The target was a beta-lactamase-inhibitor-like PepSY-like domain-containing protein from Actinomycetes.

Target sequence: MPEISGVITTHLRALGAGTRDRVVFAILTRNPYFIEDLPVTRDDGEVWVDIANIKDGVLLRFRDGELDSVRTSARQEGDYYPYPEPEQLISGLDVSTVTPEDVAAVLGEPSEKQPRDEDGGTHGLRYDVDGGVVTLTFRDDQLTTVTVSRS

Starting minibinder sequence: VSGEIPVTLRALDGELEIEVTLNDDNTLDVRVLEASSGSLIATVTVDLDDLEAGPVTLDLVVVDDDDRPFKVMLLVEDDEVTIFAYPVKSSR

This is the structural model for those sequences.
């Protein structure tokens, strides 16, 4: 398994934790602009709650009270602004400028490559790491998001 | 934001002042005020034993024309409190 470090380590450590857990508190207190959204009950009965920091490009998604994923924006995508410390998220990478080749040079071979769609615009790299899954999504070879999730 | 108790801290992007004092009975008084007016929004007493188990979350509402809900999280380690407040979207 590739080794990954940086602020992303705090996201990986928090997977499966609840909103009242110390590891989630550490994520929320790093930046002041989080807003908790209304709960959404999906068709399968699972209750999803988003806690989003649009200004810093960070989205926490909880499923039935457990942290399921953390998405960090590397570029402006929809309403989200890019993460303000692009060199701190993943040690050894600048997520504001990184190419897929740069990722492979630092993190090694991905566990899975998602191929370009028909338009050739969007593709992803999946890394199975200690504590979870790191998915890097590119559009036109520019990194748009880094998502940490449970497998 | 953090500080040694007793402390006054600003939270929710400067909209709130939160005053934390320690009582003789091993509890904390948490007073939440609107920073612009000094108006008291809430007073809550928290048992330090509950805070030793981890952060405590308070569900509070700024009482104005729209009743804006927010949460205050407190973590106490040694004699230092860390406070974080964030808004919660409300249903209509």
């Amino acid at each position: 398994m590739p080794e990954i470090s940086g602020v992303i380590t705090t996201h990986l450590r928090a997977l499966g934790a609840g909103t009242r857990d110390r590891v989630v508190f550490a994520i929320l207190t790093r930046n002041p602009y989080f807003i908790e959204d209304l709960p959404v009950t999906r068709d399968d009965g699972e209750v999803w709650v988003d806690i989003a920091n649009i200004k810093d490009g960070v989205l926490l998604r909880f499923r039935d009270g457990e942290l399921d994923s953390v998405r960090t924006s590397a570029r402006q995508e929809g309403d989200y602004y890019p993460y303000p410390e692009p060199e701190q998220l993943i040690s050894g990478l600048d997520v504001s400028t990184v190419t897929p080749e740069d990722v492979a040079a630092v993190l090694g071979e991905p566990s899975e490559k998602q191929p370009r769609d028909e338009d050739g615009g969007t593709h992803g790299l999946r890394y199975d790491v200690d504590g979870g899954v790191v998915t890097l999504t590119f559009r036109d070879d520019q990194l748009t998001t880094v998502t940490v999730s449970r497998s | 934001v953090s500080g040694e108790i007793p402390v006054t801290l600003r939270a929710l992007d400067g909209e709130l002042e939160i005053e934390v004092t320690l009582n003789d009975d091993n509890t904390l008084d948490v007073r939440v005020l609107e920073a612009s007016s000094g108006s008291l929004i809430a007073t809550v007493t928290v048992d330090l034993d509950d805070l030793e188990a981890g952060p405590v979350t308070l569900d509070l509402v700024v009482v104005d024309d729209d009743d804006r809900p927010f949460k205050v999280m407190l973590l106490v380690e040694d004699d230092e409190v860390t406070i974080f407040a964030y808004p919660v979207k409300s249903s209509r």

All structures and binding changes described here were predicted by computation, not observed in experiments.

The first step changed binder Glu77 to Pro and Pro87 to Tyr. Glu77 had formed a salt bridge with target Arg22, while Pro87 had rested on target Ile35 and shared a backbone hydrogen bond with Glu36. The predicted loss was large, and the starting design remained the running best. No reliable complex was modelled. Proline, lacking an amide hydrogen, may have disturbed the strand at position 77 besides removing the salt bridge, but neither edit was isolated.

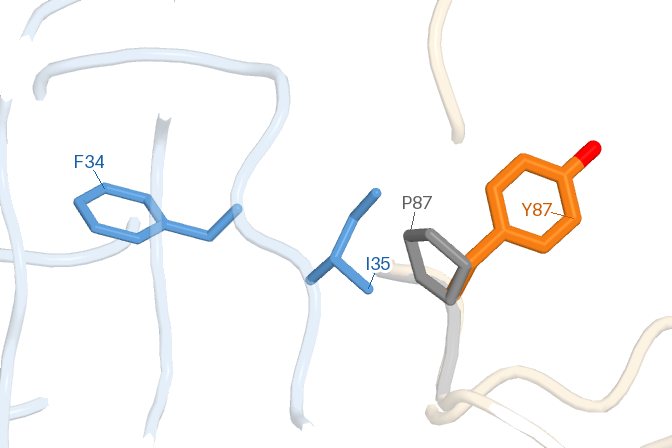
Binder Pro87 to Tyr beside target Phe34 and Ile35, with the old side chain gray, the new one orange and target residues blue. Each close-up shows one of several predicted models, with close polar atoms joined by dashes; the text goes by what most predictions agree on, which may be fewer bonds.

The second step changed binder Leu75, a strand residue lying against the target's helical Phe25, to Met. Predicted affinity was essentially unchanged, and Leu stayed. Met touched target Arg22 as well as Phe25, and binder Phe84 also reached Phe25, suggesting that a flexible hydrophobic chain fitted without adding much.

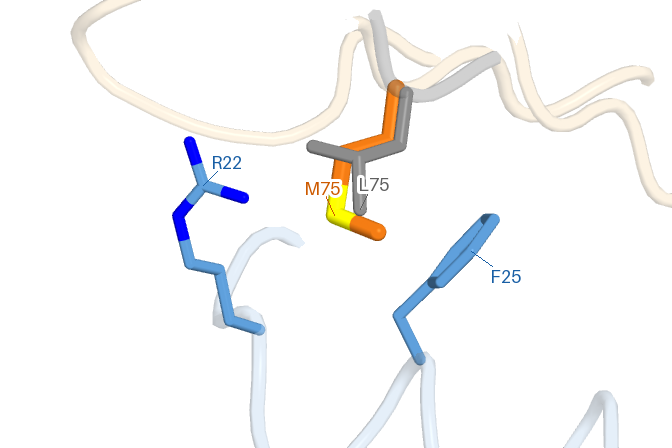
Binder Leu75 to Met, with target Arg22 and Phe25.

Next came two binder strand edits, Thr57 to Val and Phe84 to Tyr. Thr57 had grazed target Arg20, and Phe84 had lain against target Leu28, Thr29 and Pro32. A large predicted gain made this the running best. Tyr84 kept those contacts and added a hydrogen bond to the backbone of target Phe34, Val57 brushed target Thr19 and Arg20, and binder Glu52 gained a backbone hydrogen bond to target Arg22. The new hydroxyl plausibly anchored the ring to the target loop, although the credit could not be divided between the edits.

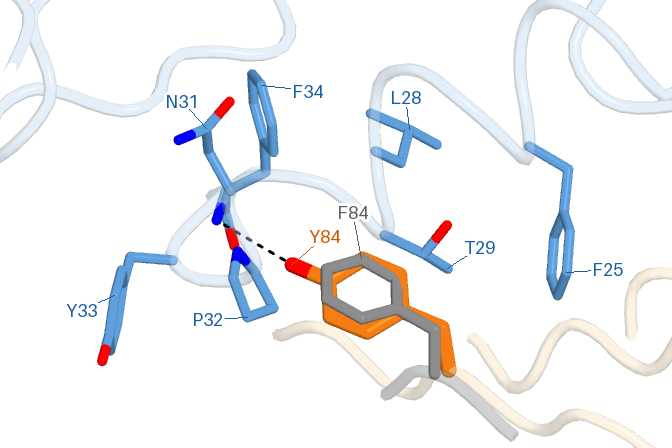
Binder Phe84 to Tyr, with target residues including Leu28, Thr29, Pro32 and Phe34.

The fourth step changed binder loop residues Lys89 to Asn and Ser90 to Gln. Lys89 had touched target Ile35, formed a salt bridge with Asp37 and shared a backbone hydrogen bond with Glu36; Ser90 had skimmed target Leu38. Predicted affinity decreased, and both edits were dropped. Asn89 kept the backbone bond and hydrogen-bonded to Asp37, while Gln90 remained marginal. Losing the charge pair and the Ile35 contact was the likeliest cause.

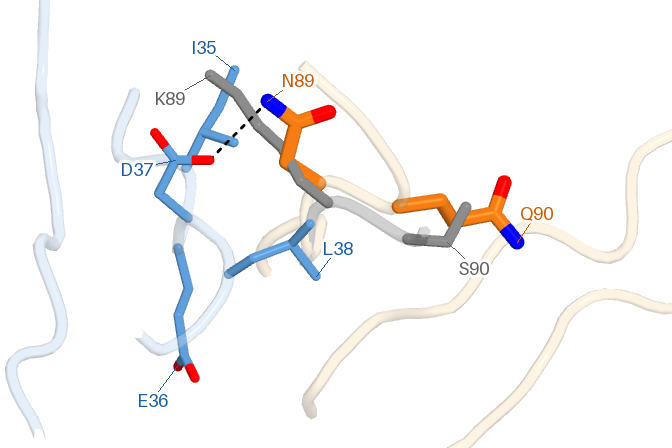
Binder Lys89 to Asn and Ser90 to Gln, with target Ile35, Glu36, Asp37 and Leu38.

Binder Thr82, on a strand touching target Phe25, was then changed to Asp. The predicted effect was positive, and Asp82 joined the running best. It still touched only Phe25, so the contacts did not explain the gain.

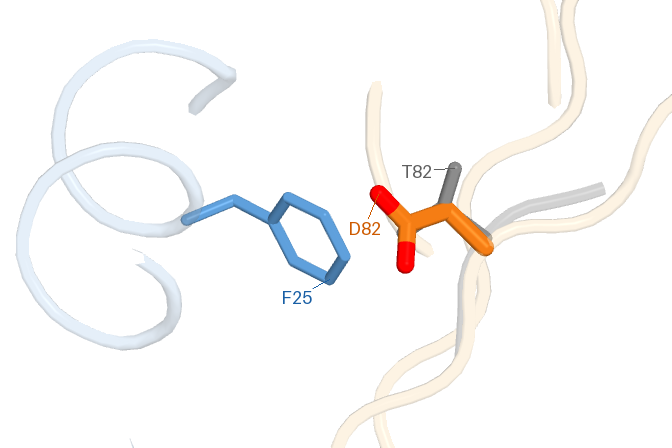
Binder Thr82 to Asp, with target Phe25.

The sixth step changed binder Leu75, by then in contact with target Arg22 and Phe25, to Ile. This brought a predicted loss, and Leu was retained. Ile reached the same partners, but binder Val57 lost its contact with target Thr19. Branching nearer the backbone may have suited the site less well.

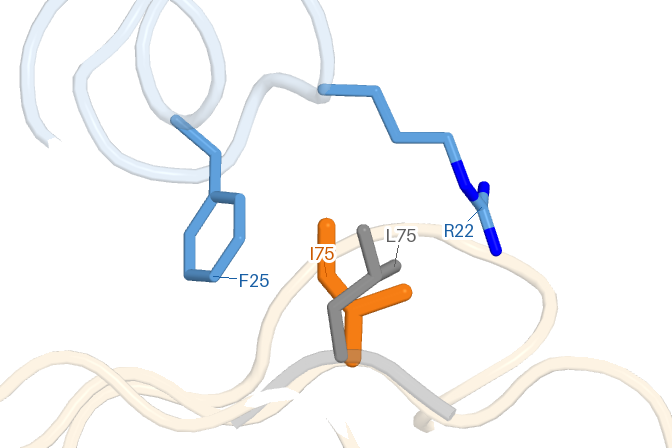
Binder Leu75 to Ile, with target Arg22 and Phe25.

The seventh step paired binder Leu75 to Phe with Glu77 to Arg, altering both the residue against target Arg22 and Phe25 and the salt-bridge partner of Arg22. Predicted affinity decreased sharply, leaving the running best in place. Phe75 kept both partners, but Arg77 made no stable target contact, and binder Val57 parted from target Thr19. Repulsion from Arg22 and the bulkier ring could each have contributed.

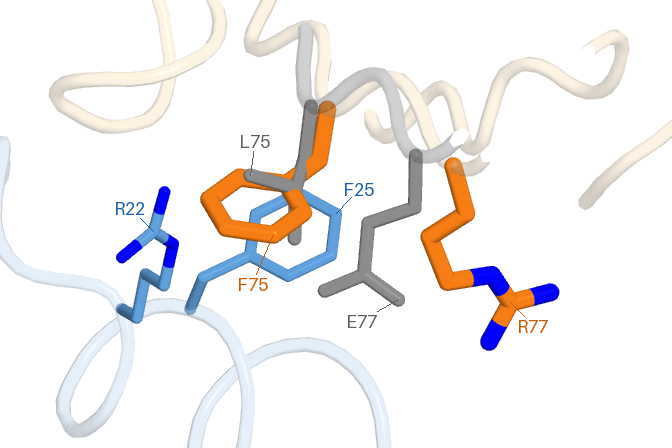
Binder Leu75 to Phe and Glu77 to Arg, with target Arg22 and Phe25.

Binder Tyr86, a strand residue resting on target Glu36, was next changed to Phe. The predicted effect was about neutral, and the edit was not adopted. Phe made the same contact, suggesting that the hydroxyl contributed little here.

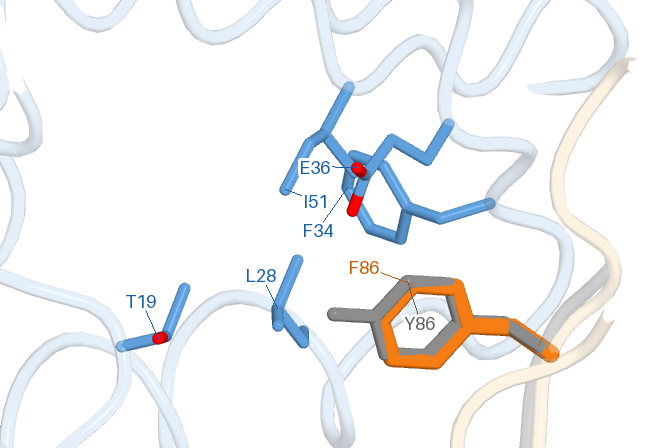
Binder Tyr86 to Phe, with target Thr19, Leu28, Phe34, Glu36 and Ile51.

The ninth step changed binder Asp82 to Lys and Tyr86 to Arg, which had touched target Phe25 and Glu36, respectively. The predicted effect was strongly negative, and neither edit was kept. The binder could not be placed with confidence, leaving it unclear whether the charge reversal, the replacement of the ring or both were responsible.

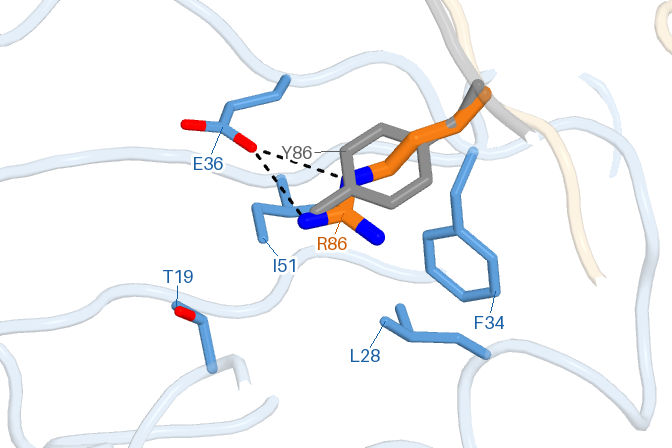
Binder Tyr86 to Arg, with target Thr19, Leu28, Phe34, Glu36 and Ile51.

The tenth step combined binder Tyr84 to Leu with Lys89 to Glu. Tyr84 had engaged target Leu28, Thr29, Pro32 and the Phe34 backbone; Lys89 had lain along target Ile35 and Glu36 and paired with Asp37. A large predicted loss followed, and the pair was discarded. Leu84 touched target Phe25, Leu28 and Thr29 but lost Pro32 and the hydrogen bond, while Glu89 set a negative charge beside Asp37. Binder Val57 and Met73 also lost target Thr19 and Leu28, respectively. Shorter reach and repulsion were both plausible causes.

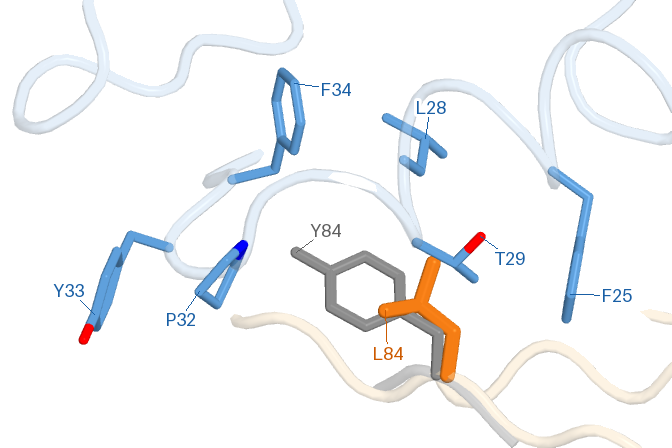
Binder Tyr84 to Leu, with target Phe25, Leu28, Thr29, Pro32, Tyr33 and Phe34.

The eleventh step changed binder Glu52 to Lys and Tyr86 to Phe. The helical Glu52 had made a backbone hydrogen bond to target Arg22, and Tyr86 had leaned on target Glu36. Predicted affinity increased, and both edits entered the running best. Both contacts persisted, offering no explanation. Since Phe86 alone had been neutral in the same background, Lys52 probably supplied the gain, perhaps through longer-range attraction to a target rich in acidic residues.

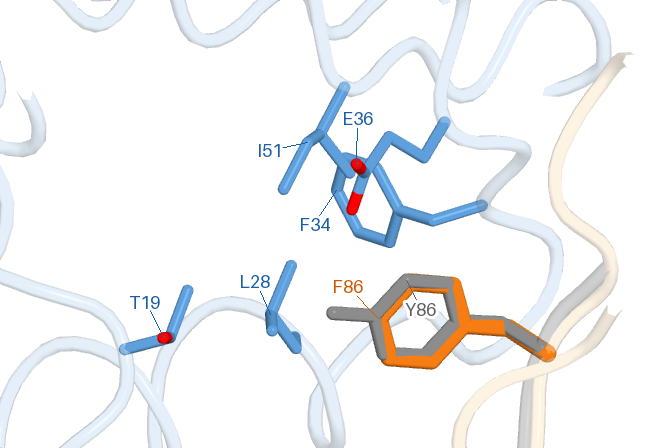
Binder Tyr86 to Phe, shown among target Thr19, Leu28, Phe34, Glu36 and Ile51.

Binder Leu75, still against target Arg22 and Phe25, was then changed to Trp. The predicted loss was large, so Leu remained. Trp retained both partners, but binder Val57 and Met73 lost target Thr19, suggesting that the large ring displaced the neighbouring surface.

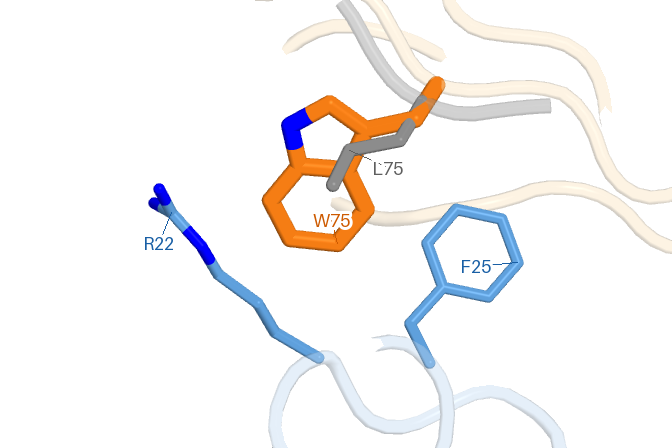
Binder Leu75 to Trp, with target Arg22 and Phe25.

The thirteenth step changed binder Val57 to Trp and Val76 to Glu. Val57 had rested on target Thr19, whereas Val76 had scarcely reached target Arg22. Predicted affinity decreased greatly, and the running best stood. No dependable binding arrangement emerged; crowding at position 57 or a destabilizing charge on the strand at position 76 were possible reasons.

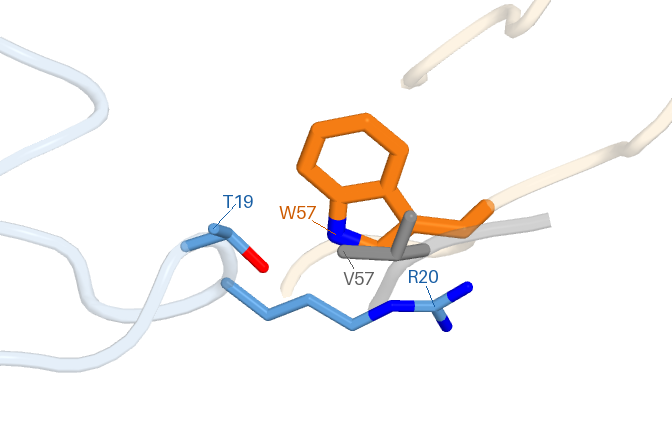
Binder Val57 to Trp, with target Thr19 and Arg20.

The fourteenth step changed binder Lys71 to Gly and Leu75 to Glu. Lys71 had formed a salt bridge with target Glu36, and Leu75 had contacted target Arg22 and Phe25. The predicted effect was strongly negative, and both edits were rejected. The modelled complex was too uncertain to give contacts, but removing a charge partner and putting a carboxylate in a hydrophobic position could both have been costly.

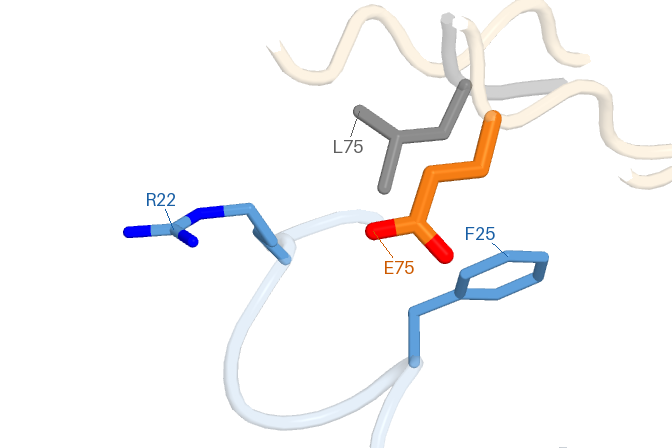
Binder Leu75 to Glu, with target Arg22 and Phe25.

The fifteenth step changed binder Met73, a strand residue spanning target Thr19, Phe25 and Leu28, to Leu. It produced a large predicted loss, and Met was kept. Leu reached only Phe25. Binder Lys52 lost its bond to target Arg22 and binder Pro55 lost target Arg20 and Asp21, while binder Val57 gained target Arg20 and Phe25 and binder Asp59 hydrogen-bonded to target Thr19. The shorter, branched chain apparently could not span the site, and the interface shifted.

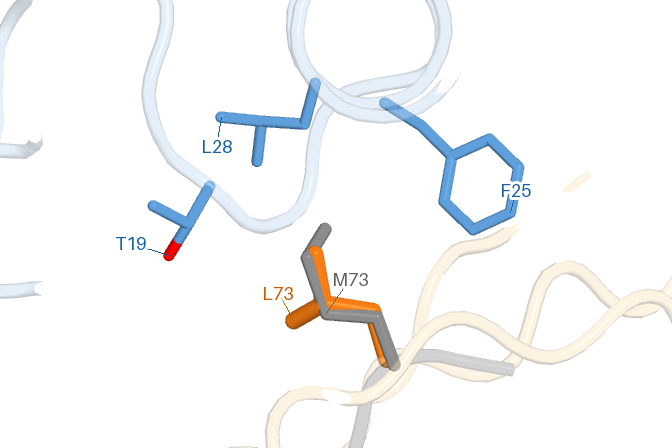
Binder Met73 to Leu, with target Thr19, Phe25 and Leu28.

The best design overall came from the eleventh step and carried Glu52 to Lys, Thr57 to Val, Thr82 to Asp, Phe84 to Tyr and Tyr86 to Phe. It showed a large predicted gain over the start and a confidently modelled interface.

Final minibinder sequence: VSGEIPVTLRALDGELEIEVTLNDDNTLDVRVLEASSGSLIATVTVDLDDLKAGPVVLDLVVVDDDDRPFKVMLLVEDDEVDIYAFPVKSSR

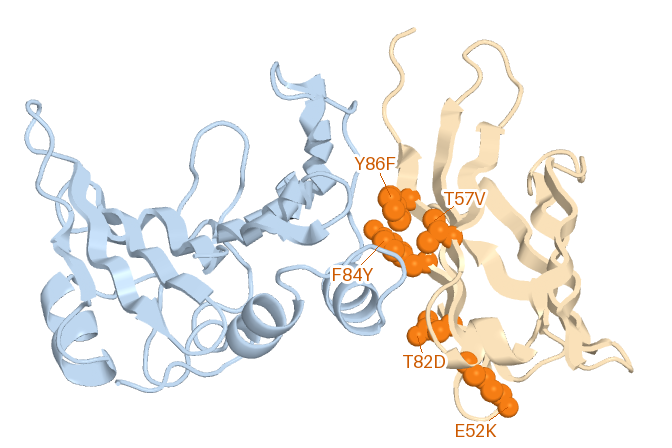
The whole final complex, with the target pale blue, the binder pale orange and side chains that differ from the start as orange spheres.

Taken together, the predictions favored a binder that covered the target helix around Phe25 and followed the adjoining loop. Against the helix, the binder used Pro55, the long, flexible Met73, and Leu or Met at position 75. Binder Tyr84, introduced together with Val57, linked that helix to the loop backbone, and either Tyr or Phe served at position 86. Binder Pro87 and Lys89 bonded to the backbone of target Glu36, while binder Lys71, Glu77 and Lys89 complemented the charges of target Glu36, Arg22 and Asp37, respectively. Asp82 and probably Lys52 were also favored in the binder, for reasons the contacts did not reveal. The predictions disfavored Leu at binder position 73 and Ile or Trp at 75. On the less certain evidence of paired edits, they also argued against bulk at 57, losing the rings at 84 and 86, and removing or reversing the charges that formed the salt bridges.